User: The target is a phycobilisome protein from Cyanobacteriota, possibly a single domain of it, and the binder is a nanobody.

Target sequence: MLQDARTIRYYQRITDTLVDYWHKGYRSDELRLYLEGYITSLRHSGAIESYLINQLEQESLRFLYDTSNFVVAQPEVETDYY

Starting nanobody: QVQLQESGGGLVQPGGSLRLSCAASGFTFSWPWISWVRQAPGKGLEVVSDISYNGDVIYYADSVRGRFTISRDNAKNTLYLQMNSLKPEDTAVYYCAKIRYEGDDFEVLYRGPGTQVTVSS

Predicted complex (target, then binder):
Amino acid sequence: MLQDARTIRYYQRITDTLVDYWHKGYRSDELRLYLEGYITSLRHSGAIESYLINQLEQESLRFLYDTSNFVVAQPEVETDYY
Amino acid sequence: QVQLQESGGGLVQPGGSLRLSCAASGFTFSWPWISWVRQAPGKGLEVVSDISYNGDVIYYADSVRGRFTISRDNAKNTLYLQMNSLKPEDTAVYYCAKIRYEGDDFEVLYRGPGTQVTVSS
């Protein structure tokens, strides 16, 4: 549902970060706290209109609660040392 | 161990079409986003288009909107860029890339070697 270019850039940054943190072992509570902090910072900065921040938050939560967004990676080729 | 390999570039007349492909290996197709970026002669990098993993969110630069179509085939780990109604201004090296936005700027985290597109009479 996001249409605003700057809002889409924030959404990209958020979703990339959520997936990166998941791979580092963080889970729902930590990811939600990150998202709340990011959204709060955007509201205080006034970087985009409030209704766009609301849309961004809604779409980011939808991403976070869809577990299929976090389980797509498959094993990669690695060098075995032992 | 990310590897990206672009192909499909070439010389084409104005108004023509090309389809670029990017073969990806490793973790590249588990990323939530992947992009096409380009660099015209003597110019900096420009984001052409971004696509989400599921293809449900797509961005196009204003200069290509309506003429270019990004798509992906996750089963083949392949990203595409269909370029129609090509103009001389589209002449550039095209890269498939993972980028990170920072405000109105961006940084390229990974990219392939690129494929040259030349639009000329």

Where do they meet?

Expert: The structures and binding outcomes here are all computer predictions, not measurements. The site is mostly helical, with a nonpolar stretch around target I8, Y11, V19 and F63, negative charge at target D16, and positive charge at target R9 and R13. All three CDR loops reach it.

Numbering is sequential along each chain, and residues belong to the nanobody unless marked as the target's. Each variant is compared with the template, the best design so far, from which it is made.

User: What does I34M+D104S do?

Expert: Predicted binding stays about the same, so the starting design remains the template. Position 34 in CDR1 makes no lasting contact as either residue. In CDR3, D104 forms a salt bridge with target R9, which serine only grazes, suggesting that this bridge is dispensable.

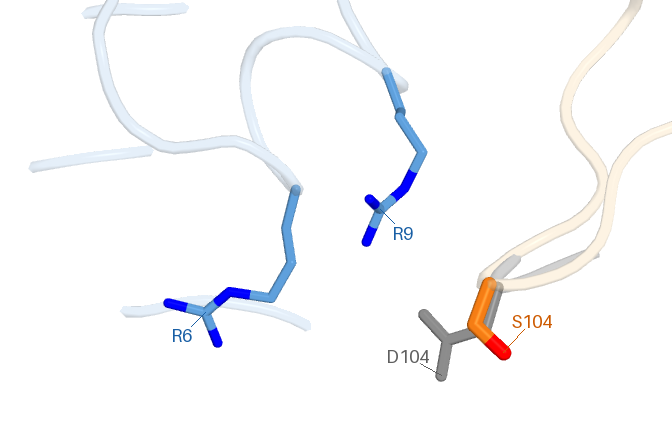
D104S is shown with target R6 and R9, with the old side chain gray, the new one orange and target residues blue. Each close-up shows one of several predicted models, with close polar atoms joined by dashes; the text follows the consensus of the predictions, so the two can differ.

User: What about W33A+K98H?

Expert: The modelled interaction gets far weaker. In the template, W33 in CDR1 lies against target Y11 and Q12 and hydrogen bonds to target T15, while K98 in CDR3 pairs with target D16. The variant cannot be placed reliably. Alanine lacks the large ring and histidine is mostly uncharged, so either edit could be responsible.

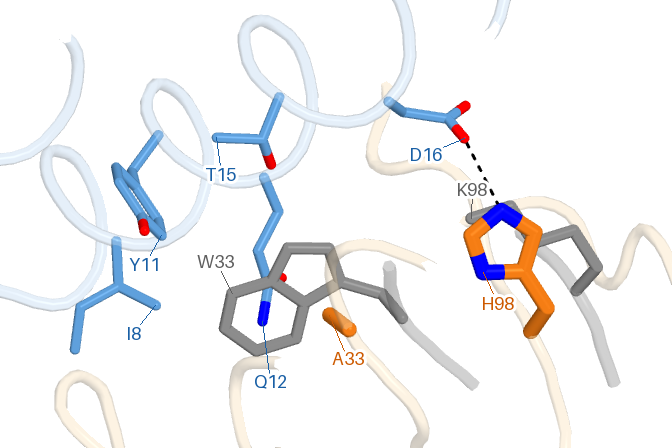
W33A+K98H is shown with target I8, Y11, Q12, T15 and D16.

User: How does Y53E+E102T fare?

Expert: It is about level by the score and is not kept. Position 53 in CDR2 trades packing against target V72 for a light touch on target N69, and position 102 in CDR3 loses its salt bridge to target R13. R100 and Y101 also let go of that arginine, while D50, Y59 and Y101 gain contacts with target R9, which may compensate.

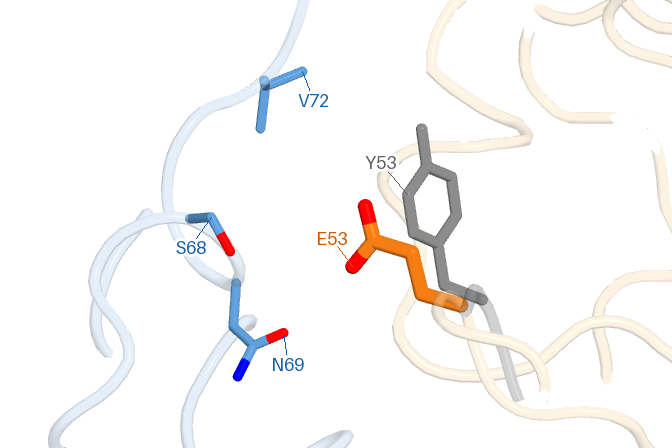
Y53E is shown with target S68, N69 and V72.

User: And P32K+V57I?

Expert: This pair is predicted to weaken binding. P32 in CDR1 nestles against target T15, D16, V19 and F63, and V57 in CDR2 rests on target I8. The variant's placement is too uncertain to read new contacts or divide the blame.

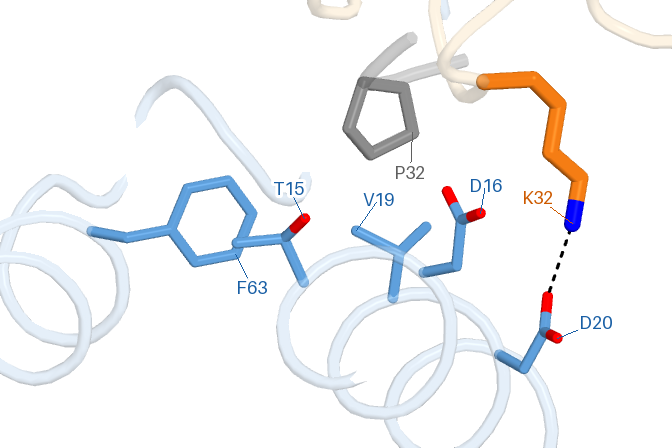
P32K is shown with target T15, D16, V19, D20 and F63.

User: What does P32K do alone?

Expert: It is inferior by the score. Lysine exchanges proline's packing for a salt bridge with target D20, and the nanobody shifts. W31, Y53 and V57 gain contacts with target H23, F63 and Y11 respectively, while S30 leaves target V72. These gains apparently do not repay the loss of proline's close fit in this template.

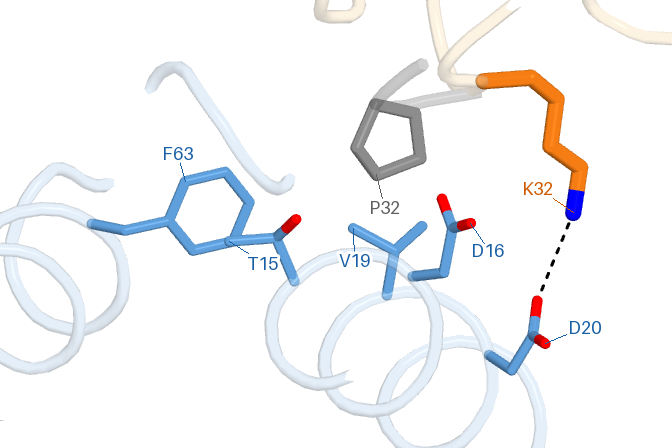
P32K is shown with target T15, D16, V19, D20 and F63.

User: What happens with P32M+R100E?

Expert: The modelled interaction gets weaker. R100 in CDR3 sits against the like-charged target R13, and glutamate turns that into a salt bridge. Methionine, however, only brushes target D16. Y53 and V57 pick up target N69 and Y11, and S30 loses target V72. Losing proline's packing may outweigh the charge pairing, though the edits are not separated.

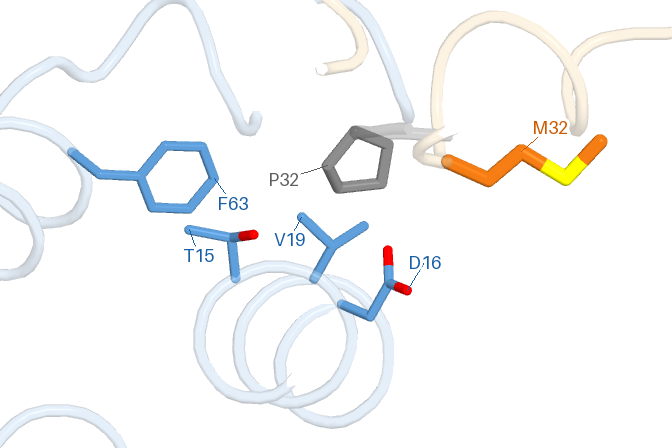
P32M is shown with target T15, D16, V19 and F63.

User: How about W33I?

Expert: It is predicted to weaken binding greatly, and no dependable arrangement of the complex emerges. This edit isolates W33. Isoleucine is hydrophobic too, so the site probably needs more than that: the broad ring against target Y11 and Q12, the hydrogen bond to target T15, or both.

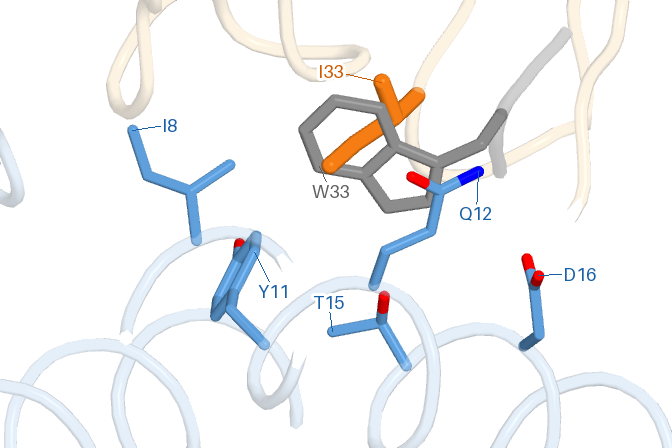
W33I is shown with target I8, Y11, Q12, T15 and D16.

User: What comes of K98Y+R100H?

Expert: The variant is inferior by the score, and its position on the target is uncertain. Tyrosine cannot replace the salt bridge from K98 to target D16, a plausible cost. The packing of R100 against target R13 may matter too.

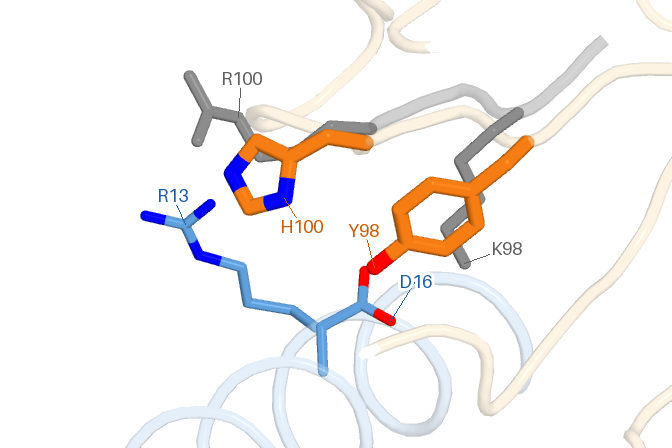
K98Y+R100H is shown with target R13 and D16.

User: And D104E?

Expert: The modelled interaction is essentially unchanged, and the template stays. Glutamate keeps the charge on a longer side chain but does not hold the salt bridge with target R9, again suggesting that the bridge adds little.

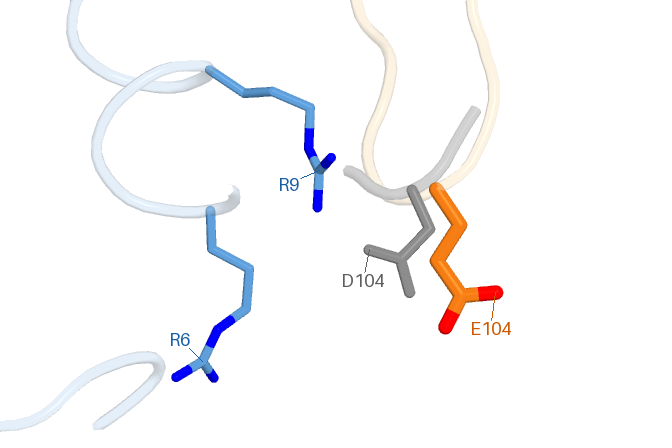
D104E is shown with target R6 and R9.

User: What does N54K do?

Expert: It is predicted to strengthen binding, and this variant becomes the template. N54 in CDR2 only skims target N69. Lysine forms a salt bridge with target D66, in a loop, and hydrogen bonds to target S68 and N69. Its length and positive tip seem to suit a polar patch that asparagine hardly reaches.

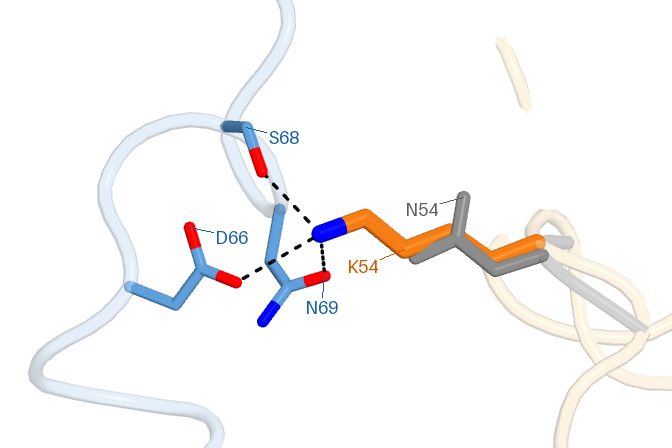
N54K is shown with target D66, S68 and N69.

User: How does P32K+Y101Q compare with that template?

Expert: The modelled interaction gets weaker. The nanobody shifts, and lysine keeps only target V19 from proline's contacts, adding a hydrogen bond to the backbone of target N69. In CDR3, Y101 lies against target R9 and Q12, with a backbone hydrogen bond to target R13. Glutamine keeps target R9 and hydrogen bonds to target Q12 instead. V57 gains target Y11, and D104 loses its bridge. Either edit could carry the cost.

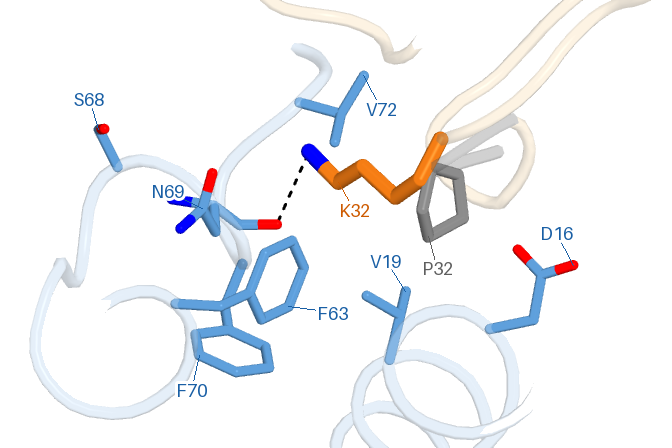
P32K is shown with target D16, V19, F63, S68, N69, F70 and V72.

User: What about K54S?

Expert: It is predicted to weaken binding, so K54 stays. The links to target D66, S68 and N69 all disappear. Like asparagine, serine is polar but short and neutral, which supports a need for reach, charge or both.

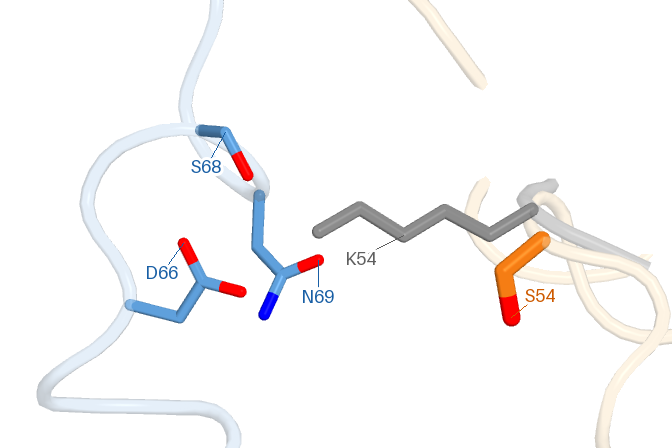
K54S is shown with target D66, S68 and N69.

User: And G103W?

Expert: By the score, it is inferior. G103 in CDR3 lightly touches target R9, whereas tryptophan finds no stable partner, and D104 loses its bridge to that arginine. Since the bridge seems dispensable elsewhere, the contacts explain little. The loop may need glycine's flexibility or small size.

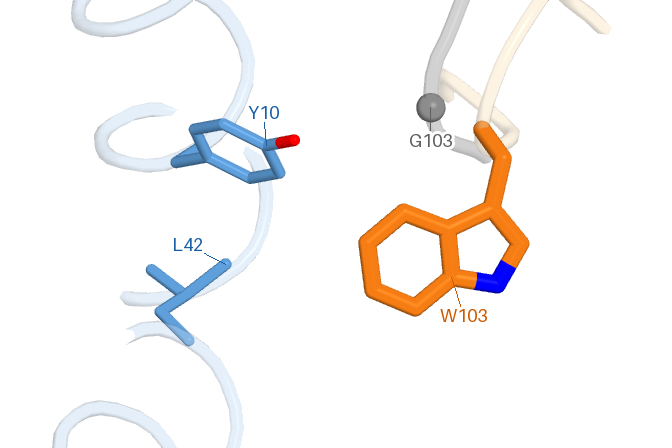
G103W is shown with target Y10 and L42.

User: What does D104E do with K54 present?

Expert: Predicted binding holds about steady, and the edit is not carried forward. The bridge to target R9 goes again, as does the one between E102 and target R13. Neither appears essential here.

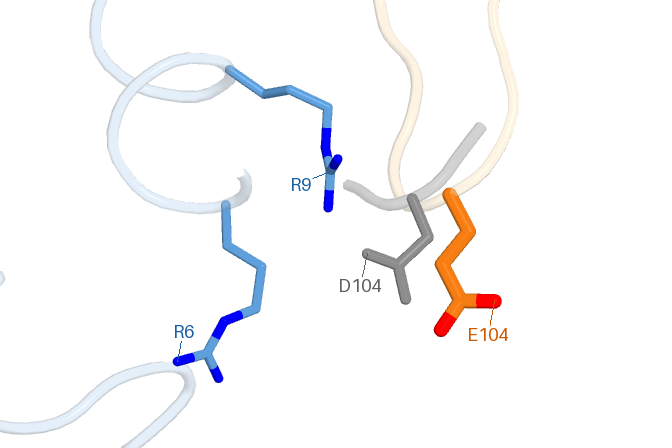
D104E is shown with target R6 and R9.

User: How does R100L+Y101E fare?

Expert: The modelled interaction gets weaker. Leucine removes the like-charge pairing with target R13, but also the packing there. Glutamate retains tyrosine's contacts with target R9, Q12 and R13, while D104 loses its bridge. The charges look better matched, so the cost may lie in lost surface from the arginine or the aromatic ring.

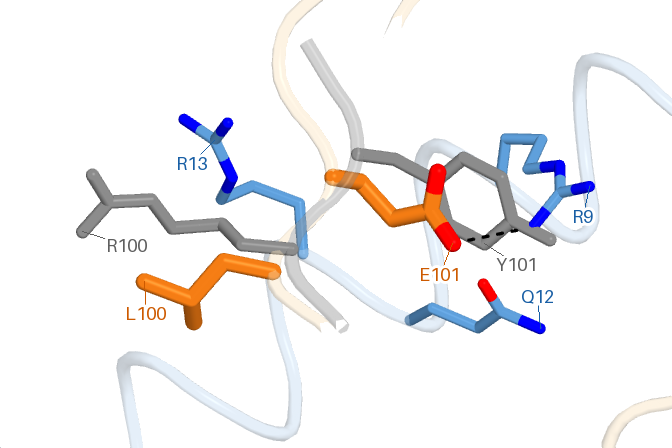
R100L+Y101E is shown with target R9, Q12 and R13.

User: What happens with P32K+Y53Q?

Expert: It is superior by the score, and both edits join K54 in the template. Lysine gives up proline's packing and only grazes target D16 and D20. Y53 has no lasting contact in the outgoing template, but glutamine hydrogen bonds to target D16 and the backbone of target T15, and rests against target F63.

The nanobody shifts, bringing W31 onto target V19 and H23 and W33 onto target I8, while D50 leaves target Q12. Because P32K alone is unfavorable in the starting design, glutamine plausibly helps by taking over proline's partners, though no variant tests it alone.

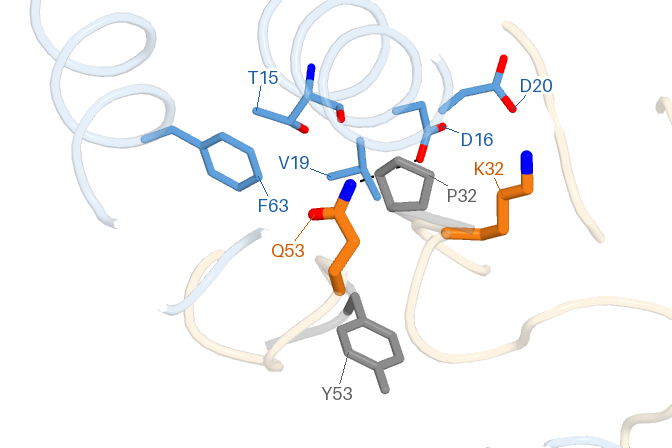
P32K+Y53Q is shown with target T15, D16, V19, D20 and F63, with the old binder laid onto the new pose.

User: What about W31G+K32A?

Expert: The modelled interaction gets stronger, making this the template. W31 in CDR1 lies against target V19 and H23 and hydrogen bonds to the latter, whereas glycine just brushes target D16 and V19. Alanine only skims target D16. Q53 gains a hydrogen bond to target T15 and loses the one to target D16. The contacts do not readily explain the gain, although smaller side chains may let neighboring residues settle better.

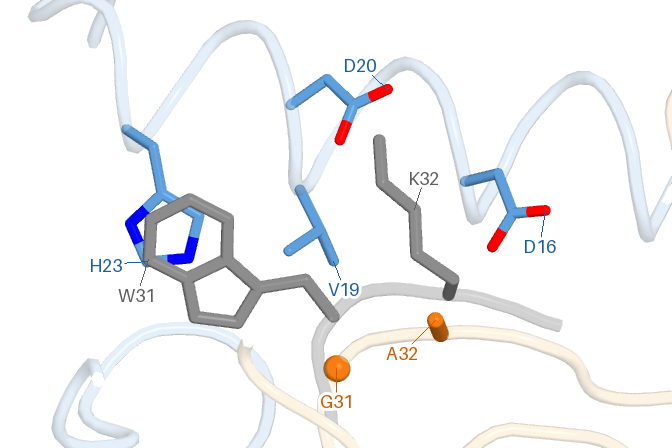
W31G+K32A is shown with target D16, V19, D20 and H23.

User: And R100N+G103Y?

Expert: This pair is predicted to weaken binding. Asparagine scarcely reaches target R13, where arginine packs. Tyrosine loses glycine's light touch on target R9 without finding a partner, and D104 loses its bridge. The result echoes G103W, but either edit may contribute.

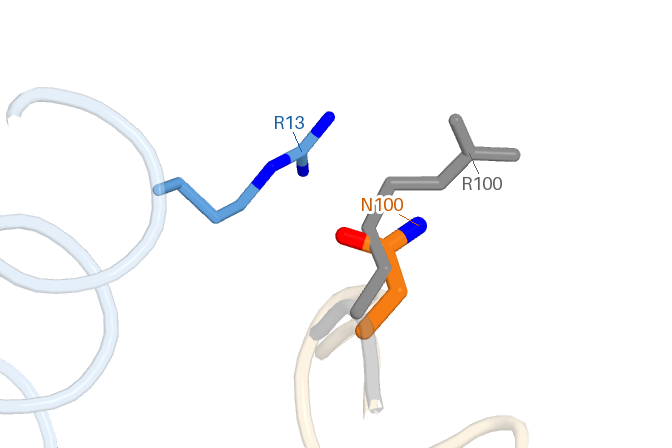
R100N is shown with target R13.

User: What does K54N+E102Y do?

Expert: It is far inferior by the score. Asparagine gives up lysine's bonds to target D66, S68 and N69, keeping only a faint touch on the last. Tyrosine loses the salt bridge from E102 to target R13. The other edits at position 54 point to lysine's loss as part of the cost, while the share due to E102Y is unknown.

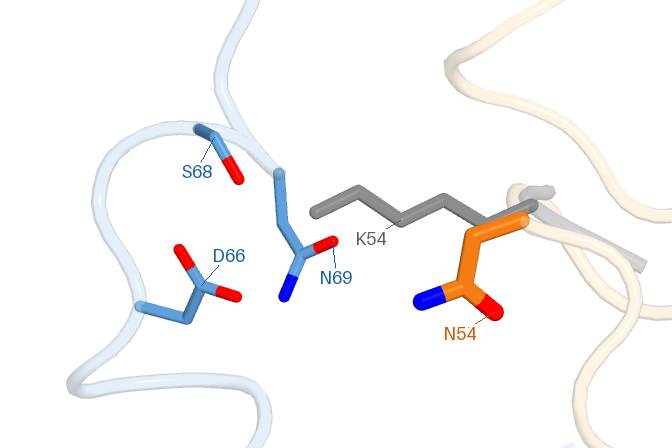
K54N is shown with target D66, S68 and N69.

User: Which design ranks highest overall?

Expert: It is the template carrying W31G+P32A+Y53Q+N54K relative to the start. Its predicted binding is far stronger than the starting design's, and its interface is modelled with confidence.

Final sequence: QVQLQESGGGLVQPGGSLRLSCAASGFTFSGAWISWVRQAPGKGLEVVSDISQKGDVIYYADSVRGRFTISRDNAKNTLYLQMNSLKPEDTAVYYCAKIRYEGDDFEVLYRGPGTQVTVSS

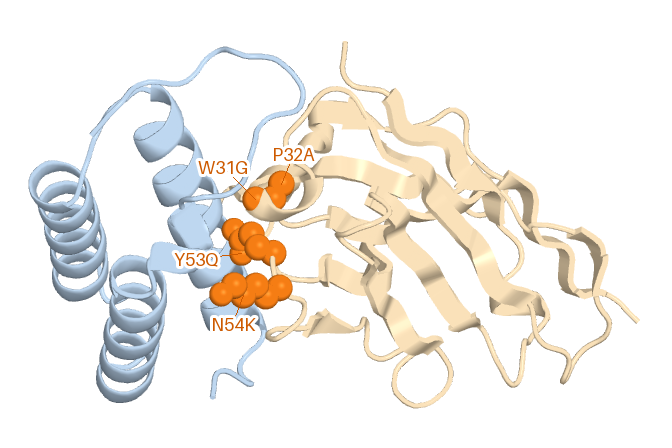
The whole final complex is shown with the target pale blue, the binder pale orange and the side chains that differ from the start as orange spheres.

User: What does this target want from a binder?

Expert: The predictions most clearly favor tryptophan at 33, spread across target I8, Y11, Q12 and D16 and hydrogen bonded to target T15, and a long, positive lysine at 54 for target D66, S68 and N69. On the evidence of paired edits, they also favor glutamine at 53 against target T15 and F63, lysine at 98 opposite target D16, and tyrosine at 101 over target R9 and Q12. V57 and Y59 add packing along the same helix.

With Q53 present, the predictions favor small residues at 31 and 32, whereas with Y53 every variant that replaces P32 fares worse. The salt bridges from E102 and D104 appear less important.

The predictions argue against shrinking W33, putting a short neutral residue at 54, or adding a bulky ring at 103. They also give no support to replacing R100 merely because it sits near target R13: every variant that does so ranks lower, although each carries another edit too.